# Tuning a minibinder against a BrnT family toxin

The starting design was a 93-residue minibinder that laid a strand and a helix against a bacterial BrnT family toxin.

Target sequence: MDVLFLYRDQTFIWDGLKAVENRAKHGIRFETACEAFFDDYSMYVDATVDDERRTAVIGLSKSKKLLYVVHVERDEDQVRIVSARLATKQETKAYEDG

Starting binder sequence: GAVMITIDKSGVDLKEVMKGQLEEIGEILDKGEPAKVLVVVKSSINEDELKDISFRFSDILSERFPGKNITAYFISDLFNFDPDEKFESLKNN

A model of the two together, with the target as the first chain:
């Protein structure tokens, strides 16, 4: 099931079952993951796996948790969220040093 | 087919609120049609509750209609979206 979540001026899309699995595995709701895209200090890194082009945003949630959000940009300015988790210590250091 | 659900109060039992809409969604799916579900969350409900409602609605629909052709749209008038205009758009697409 596709879920379209309109947050601020951006459309986010995800698979509803993946969202449930992601929360069970990582404790992060995709609705919360959207917040990372609006961090003025966010950084973007390549997250491509096996020719599947993917990007990750490293950015703060509103509760000040640093997130790592794997996504794909779609047509019509849509962002498909694939996974979301807390940033690692190494990723946090990169974000802080950037 | 398209179905619209409006949430204007916090703390409601979502399964109870959407009970009639679940039947309507089922009828669309039984015809072999994709179901488009627009969930409108009124501005009287804050952003944190919007996220919780979105997650719980997605969970309910996935559990009730596993593997079915459903697209769920979550909007709030907190973000200047017109629900009636969006619903008409969904009916045409």
């Amino acid at each position: 099931m596709d879920v379209l979540f309109l947050y601020r001026d951006q459309t986010f899309i995800w698979d509803g079952l993946k969202a449930v699995e992601n929360r069970a595995k990582h404790g992060i709701r995709f609705e919360t993951a959207c917040e990372a895209f609006f961090d003025d200090y966010s950084m973007y890194v390549d997250a491509t796996v096996d020719d599947e082009r993917r990007t990750a945003v490293i950015g703060l949630s509103k509760s000040k948790k640093l997130l790592y959000v794997v996504h794909v940009e779609r047509d019509e300015d849509q962002v498909r969220i694939v996974s979301a988790r807390l940033a690692t210590k190494q990723e946090t250091k990169a974000y802080e040093d950037g | 087919g398209a179905v619209m659900i409006t949430i204007d109060k916090s703390g409601v039992d979502l399964k109870e609120v959407m009970k009639g809409q679940l039947e309507e969604i089922g009828e669309i799916l039984d015809k072999g049609e994709p179901a488009k579900v627009l969930v409108v969350v009124k501005s009287s409900i804050n952003e944190d509750e919007l996220k919780d409602i979105s997650f719980r609605f997605s969970d309910i629909l996935s559990e009730r209609f596993p593997g079915k052709n459903i697209t769920a749209y979550f909007i709030s008038d907190l973000f200047n979206f017109d629900p009636d205009e969006k619903f008409e758009s969904l009916k045409n697409n």

All structures here were predicted, and the binding outcomes were computed from them rather than measured.

The binder's third strand paired with the target's N-terminal strand, with backbone hydrogen bonds running from binder Ala72 and Phe74 to target Asp2, Leu4 and Leu6. Alongside it, the binder's second helix mixed packing with charge pairing. Its Leu50 rested on target Phe5, while its Glu47, Lys51 and Asp52 formed salt bridges with target Lys62, Glu35 and Arg29, respectively. Every mutation below was made in the binder.

## Lys51Arg

Lys51Arg was predicted to impair binding severely relative to the starting design. On the second helix, the lysine had lain against target Glu31 and paired with Glu35. The variant could not be placed reliably, so its contacts are unknown. Arginine keeps the positive charge, which suggests that side-chain shape also mattered here.

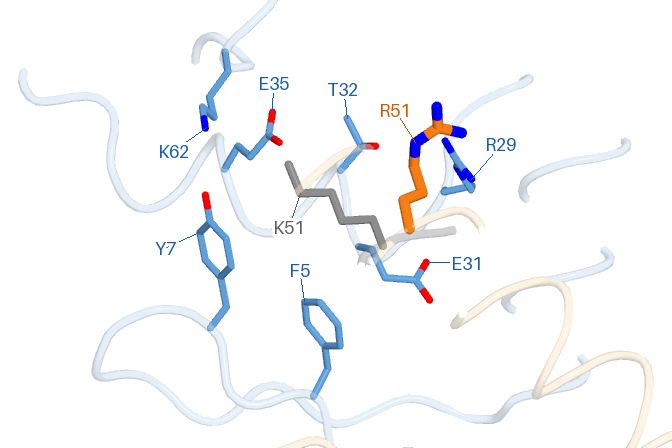
Lys51Arg overlaid on the earlier pose, with the old side chain gray, the new one orange, and target residues including Glu31 and Glu35 blue. Only one of the repeated predictions is pictured each time, with dashes for its possible hydrogen bonds; some don't hold up in repeat predictions, and the text doesn't count them.

## Ser54His

With Ser54His, binding was expected to decrease relative to the starting design. The small helix serine had fitted against target Phe5 and hydrogen-bonded to Glu31. No dependable pose emerged for the variant, but a histidine ring may be too bulky for that spot.

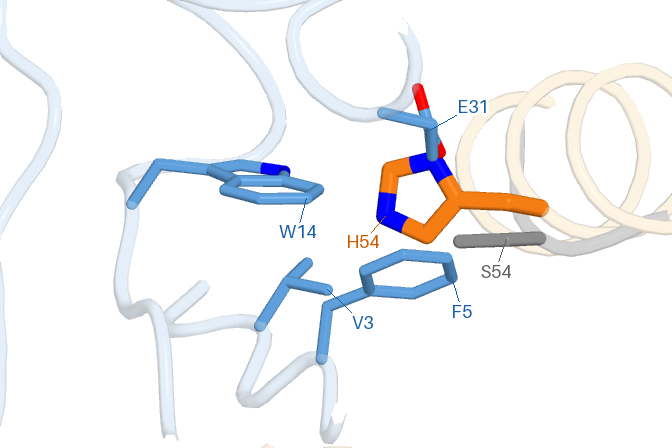
Ser54His overlaid on the earlier pose, near target Phe5, Trp14 and Glu31.

## Glu47Val + Ser58Trp

Glu47Val + Ser58Trp was classed as strongly affinity-lowering in the prediction. Binder Glu47 had hydrogen-bonded to target Tyr7 and paired with Lys62, whereas Ser58, farther along the helix, had only grazed target Met1 and Val3. Valine cannot make those polar bonds, and tryptophan adds considerable bulk. With the pose uncertain and the mutations made together, neither could be singled out.

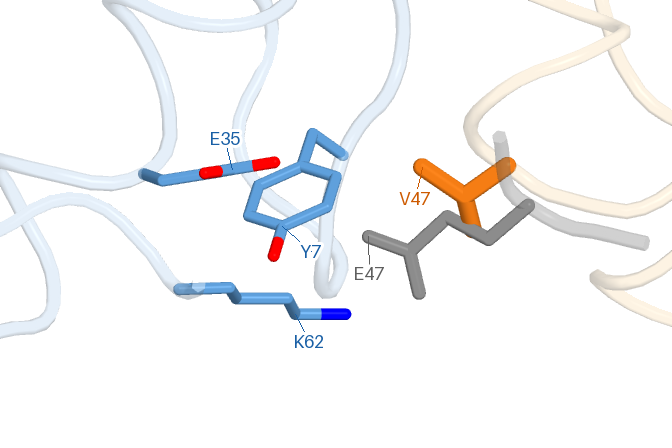
Glu47Val beside target Tyr7, Glu35 and Lys62.

## Ser58Met

The binder with Ser58Met was predicted to bind less avidly than the starting design. A longer side chain could in principle build on serine's faint contact with target Met1 and Val3, but no convincing complex was obtained. One reading is that methionine needed more room than this site offered.

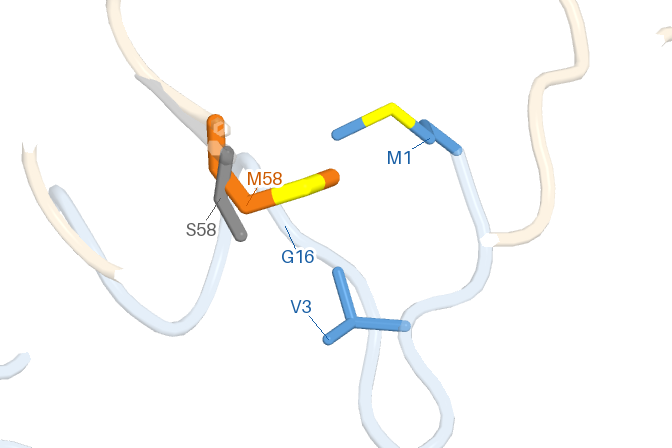
Ser58Met superimposed on the earlier pose, with target Met1, Val3 and Gly16.

## Lys51Trp

Lys51Trp was a probable impairment in the modelling. It replaced a flexible cation beside target Glu31 and Glu35 with a large, neutral ring system. The new arrangement was unresolved, though giving up the salt bridge to Glu35 was a plausible cost.

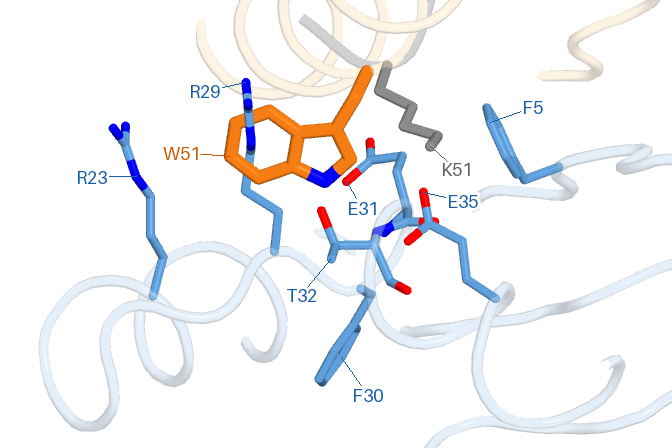
Lys51Trp laid onto the earlier pose, near target Arg29, Glu31 and Glu35.

## Phe55Trp

Once Phe55Trp was introduced, predicted binding fell below that of the starting design. This helix phenylalanine had nestled against target Val20, Arg23 and Arg29, where the long arginine side chains offer a surface for an aromatic ring. The variant had no trustworthy pose, so a poor fit of the larger indole is only an inference.

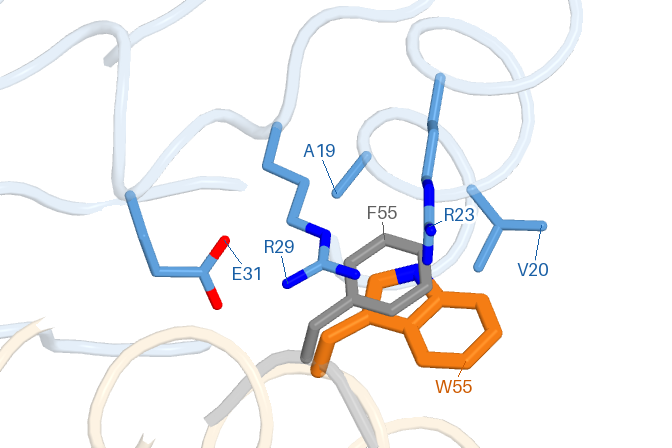
Phe55Trp among target Val20, Arg23, Arg29 and Glu31.

## Lys51Ser + Ile70Val

Lys51Ser + Ile70Val was computed to be affinity-lowering, leaving the starting design as the best so far. Serine cannot reproduce the lysine's salt bridge to target Glu35, and valine shortened a third-strand side chain that had leaned on target Met1. The complex was too uncertain to interpret, and either mutation could have contributed.

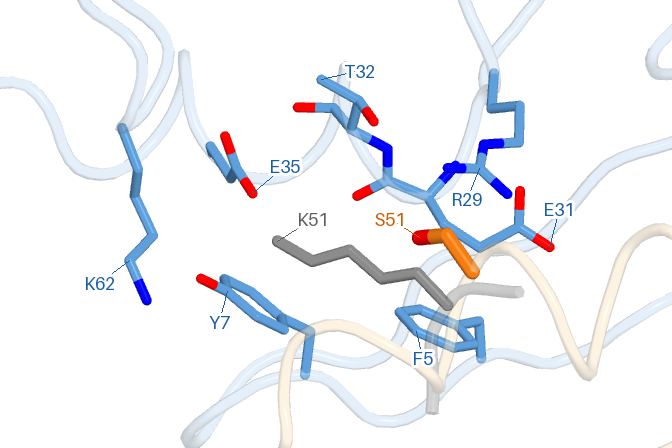
Lys51Ser overlaid on the earlier pose, with target Tyr7, Glu31 and Glu35.

## Ser58Thr

The binder with Ser58Thr was predicted to bind far more avidly than the starting design. Where serine had merely brushed the target, threonine packed against its Met1 and Gly16. Binder Lys51 also gained contact with target Tyr7.

Glycine has no side chain and lets a partner approach closely, so an extra methyl group may have filled a shallow space that methionine overfilled. This variant became the best design so far, and Thr58 was carried forward.

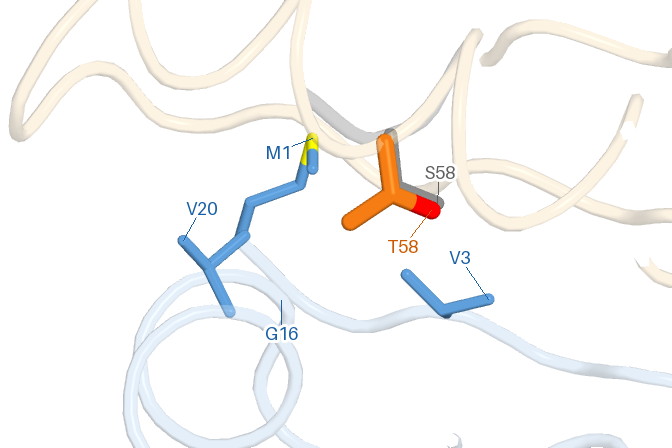
Ser58Thr beside target Met1, Val3, Gly16 and Val20.

## Thr58Leu

Thr58Leu was modelled as a large impairment relative to the Thr58 design. Threonine's fit against target Met1 and Gly16 gave way to a complex that could not be positioned with confidence. Taken with the methionine result, this suggests that compactness mattered more here than hydrophobicity.

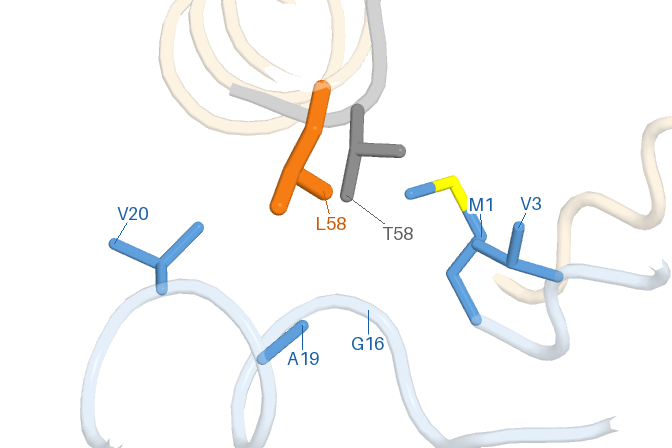
Thr58Leu superimposed on the earlier pose, near target Met1, Gly16 and Ala19.

## Glu47Gln

With Glu47Gln, binding was expected to drop sharply from the best design so far. Glutamine is about the size of glutamate but neutral, and it only skimmed target Tyr7 and Lys62, losing the hydrogen bond and salt bridge. One helical turn away, binder Lys51 also lost its packing against target Tyr7 and Glu35. The negative charge apparently helped seat this end of the helix, despite lying near target Glu35.

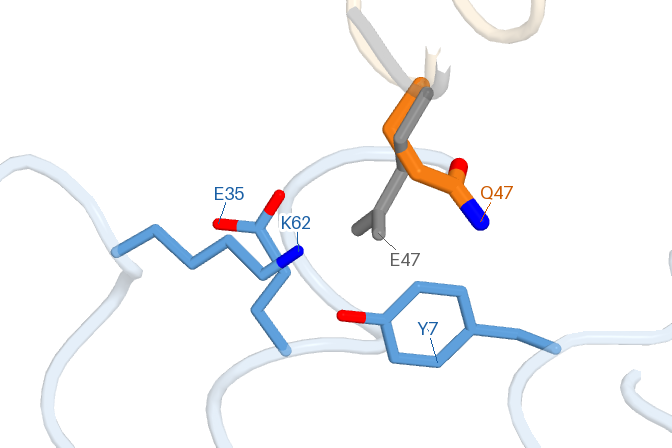
Glu47Gln with target Tyr7, Glu35 and Lys62.

## Lys51Tyr

Lys51Tyr was predicted to be affinity-lowering. Tyrosine lay against target Phe5, Glu31, Thr32 and Glu35, but offered Glu35 a hydrogen bond in place of a salt bridge. Binder Glu47 also lost its hydrogen bond and packing with target Tyr7. The ring's new contacts seemingly did not repay the disruption to this polar network.

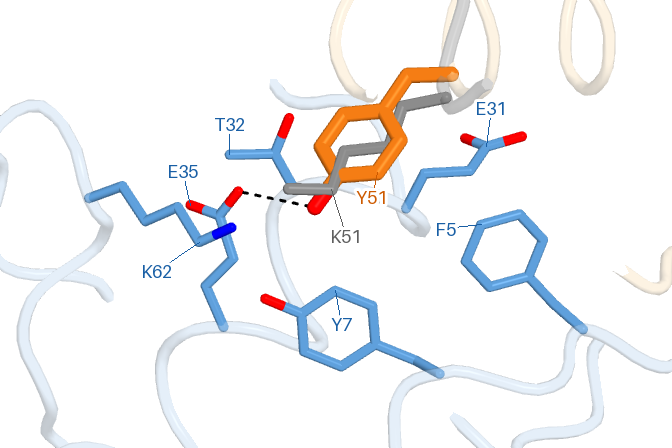
Lys51Tyr among target Phe5, Glu31, Thr32 and Glu35.

## Phe55Tyr

The binder with Phe55Tyr was expected to bind less avidly than the best design so far. The ring stayed against target Arg23 and Arg29, but contact with Val20 and a backbone hydrogen bond to Glu31 disappeared. Together with the tryptophan result, this points to a site that accommodates phenylalanine with little space to spare.

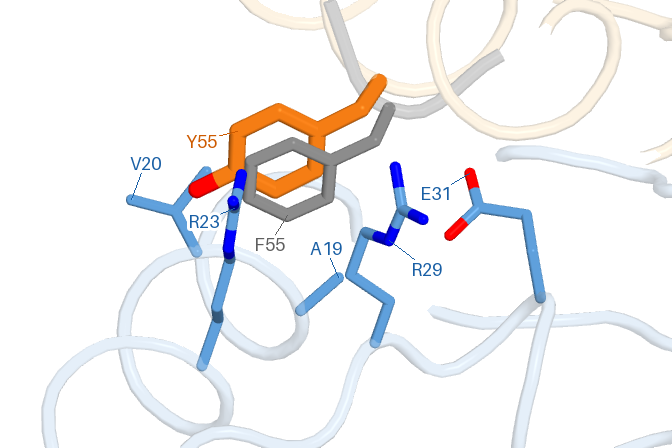
Phe55Tyr beside target Val20, Arg23, Arg29 and Glu31.

## Glu47Met

Glu47Met was a probable impairment by computation. Methionine still touched target Tyr7, but lacked glutamate's hydrogen bond to it and the salt bridge to target Lys62. Binder Lys51 again lost packing against target Tyr7 and Glu35. Hydrophobic contact thus seemed an incomplete substitute for the carboxylate.

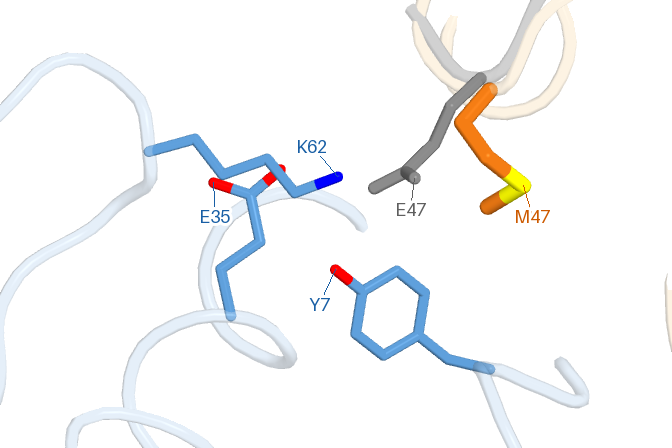
Glu47Met near target Tyr7, Glu35 and Lys62.

## Asp59Glu

Once Asp59Glu was added, binding was expected to increase over the best design so far. The mutation lengthened a helix side chain by a methylene group while keeping its charge. Both residues made only glancing contact with target Val20, so the contacts did not explain the gain. Glu59 was carried forward with Thr58.

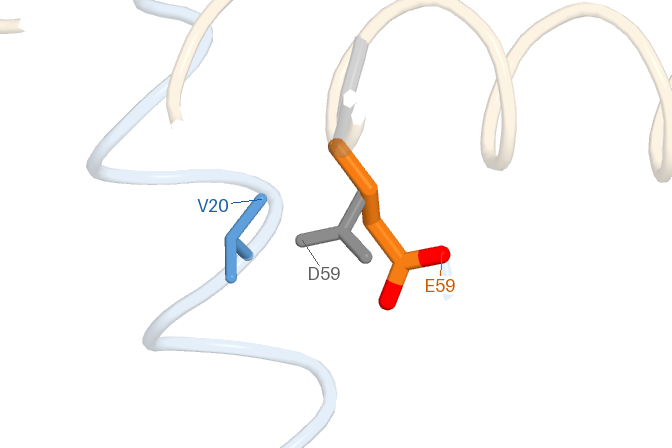
Asp59Glu beside target Val20.

## Ser62Leu

Ser62Leu was classed as affinity-enhancing in the prediction. A helical turn beyond binder Thr58, serine had scarcely reached target Met1 and Gly16, whereas leucine packed against both. Leucine had fared poorly at binder position 58, but from here its length probably let it cover the same patch without crowding. Leu62 joined the retained mutations.

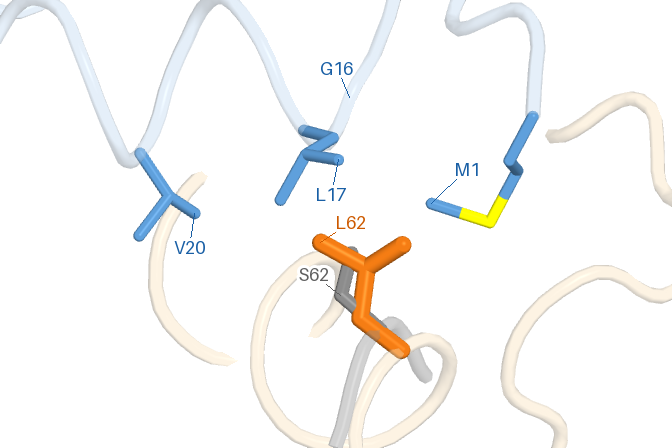
Ser62Leu with target Met1, Gly16, Leu17 and Val20.

## Leu50Tyr + Phe81Val

The binder with Leu50Tyr + Phe81Val was predicted to bind more avidly than the best design so far. On the helix, tyrosine kept leucine's contact with target Phe5, reached Leu6 and hydrogen-bonded to its backbone. In a binder loop, Val81 touched target Leu6 as phenylalanine had.

Elsewhere, binder Asp48 gained a salt bridge to target Lys62, and binder Phe55 and Phe79 gained packing against target Glu31 and Leu6, respectively. The tyrosine's hydrogen bond is an appealing explanation, but neither mutation was tested alone, so the credit belongs to the pair. Both were kept.

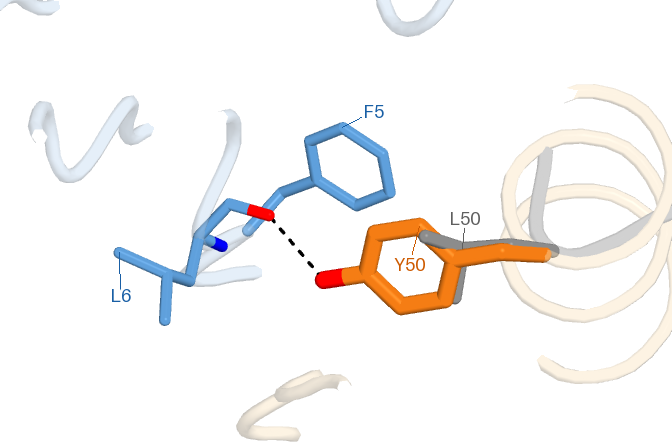
Leu50Tyr beside target Phe5 and Leu6.

## The resulting design

The best design overall carried Leu50Tyr + Ser58Thr + Asp59Glu + Ser62Leu + Phe81Val. Its interface was modelled with confidence, and its predicted binding was far better than that of the starting design.

Final binder sequence: GAVMITIDKSGVDLKEVMKGQLEEIGEILDKGEPAKVLVVVKSSINEDEYKDISFRFTEILLERFPGKNITAYFISDLFNVDPDEKFESLKNN

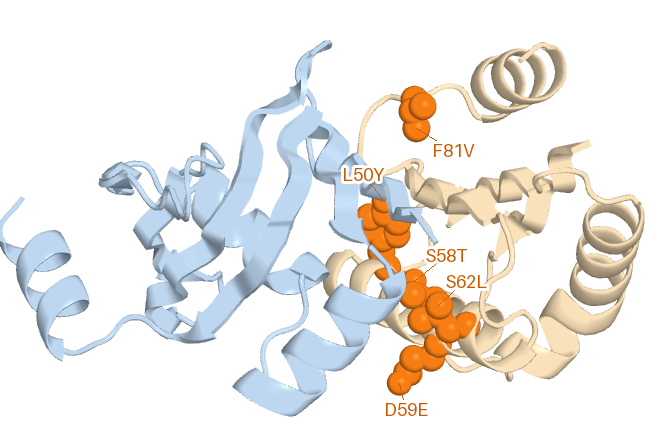
The whole final complex, with the target pale blue, the binder pale orange and the side chains that differ from the start as orange spheres.

## What this target wants from a binder

The predictions favor a binder that pairs a strand with target Asp2, Leu4 and Leu6 and covers the neighboring side chains with hydrophobic residues, here Ile70, Tyr73, Phe74, Ile75 and Phe79. Most of these were never varied, so their role rests on modelled contacts.

On the binder's helix, the predictions favor glutamate at 47 for target Tyr7 and Lys62, lysine at 51 for target Glu35, a small serine at 54 for target Glu31, and phenylalanine at 55 against target Val20, Arg23 and Arg29. The target's Met1 and Gly16 patch was best served by a compact threonine at 58 and a longer leucine at 62. Glutamate at 59 was preferred for unclear reasons, and tyrosine at 50 with valine at 81 was preferred as a pair.

The same predictions argue against neutralizing binder Glu47, replacing Lys51 even with arginine, enlarging Ser54 or Phe55, or placing a long side chain at position 58.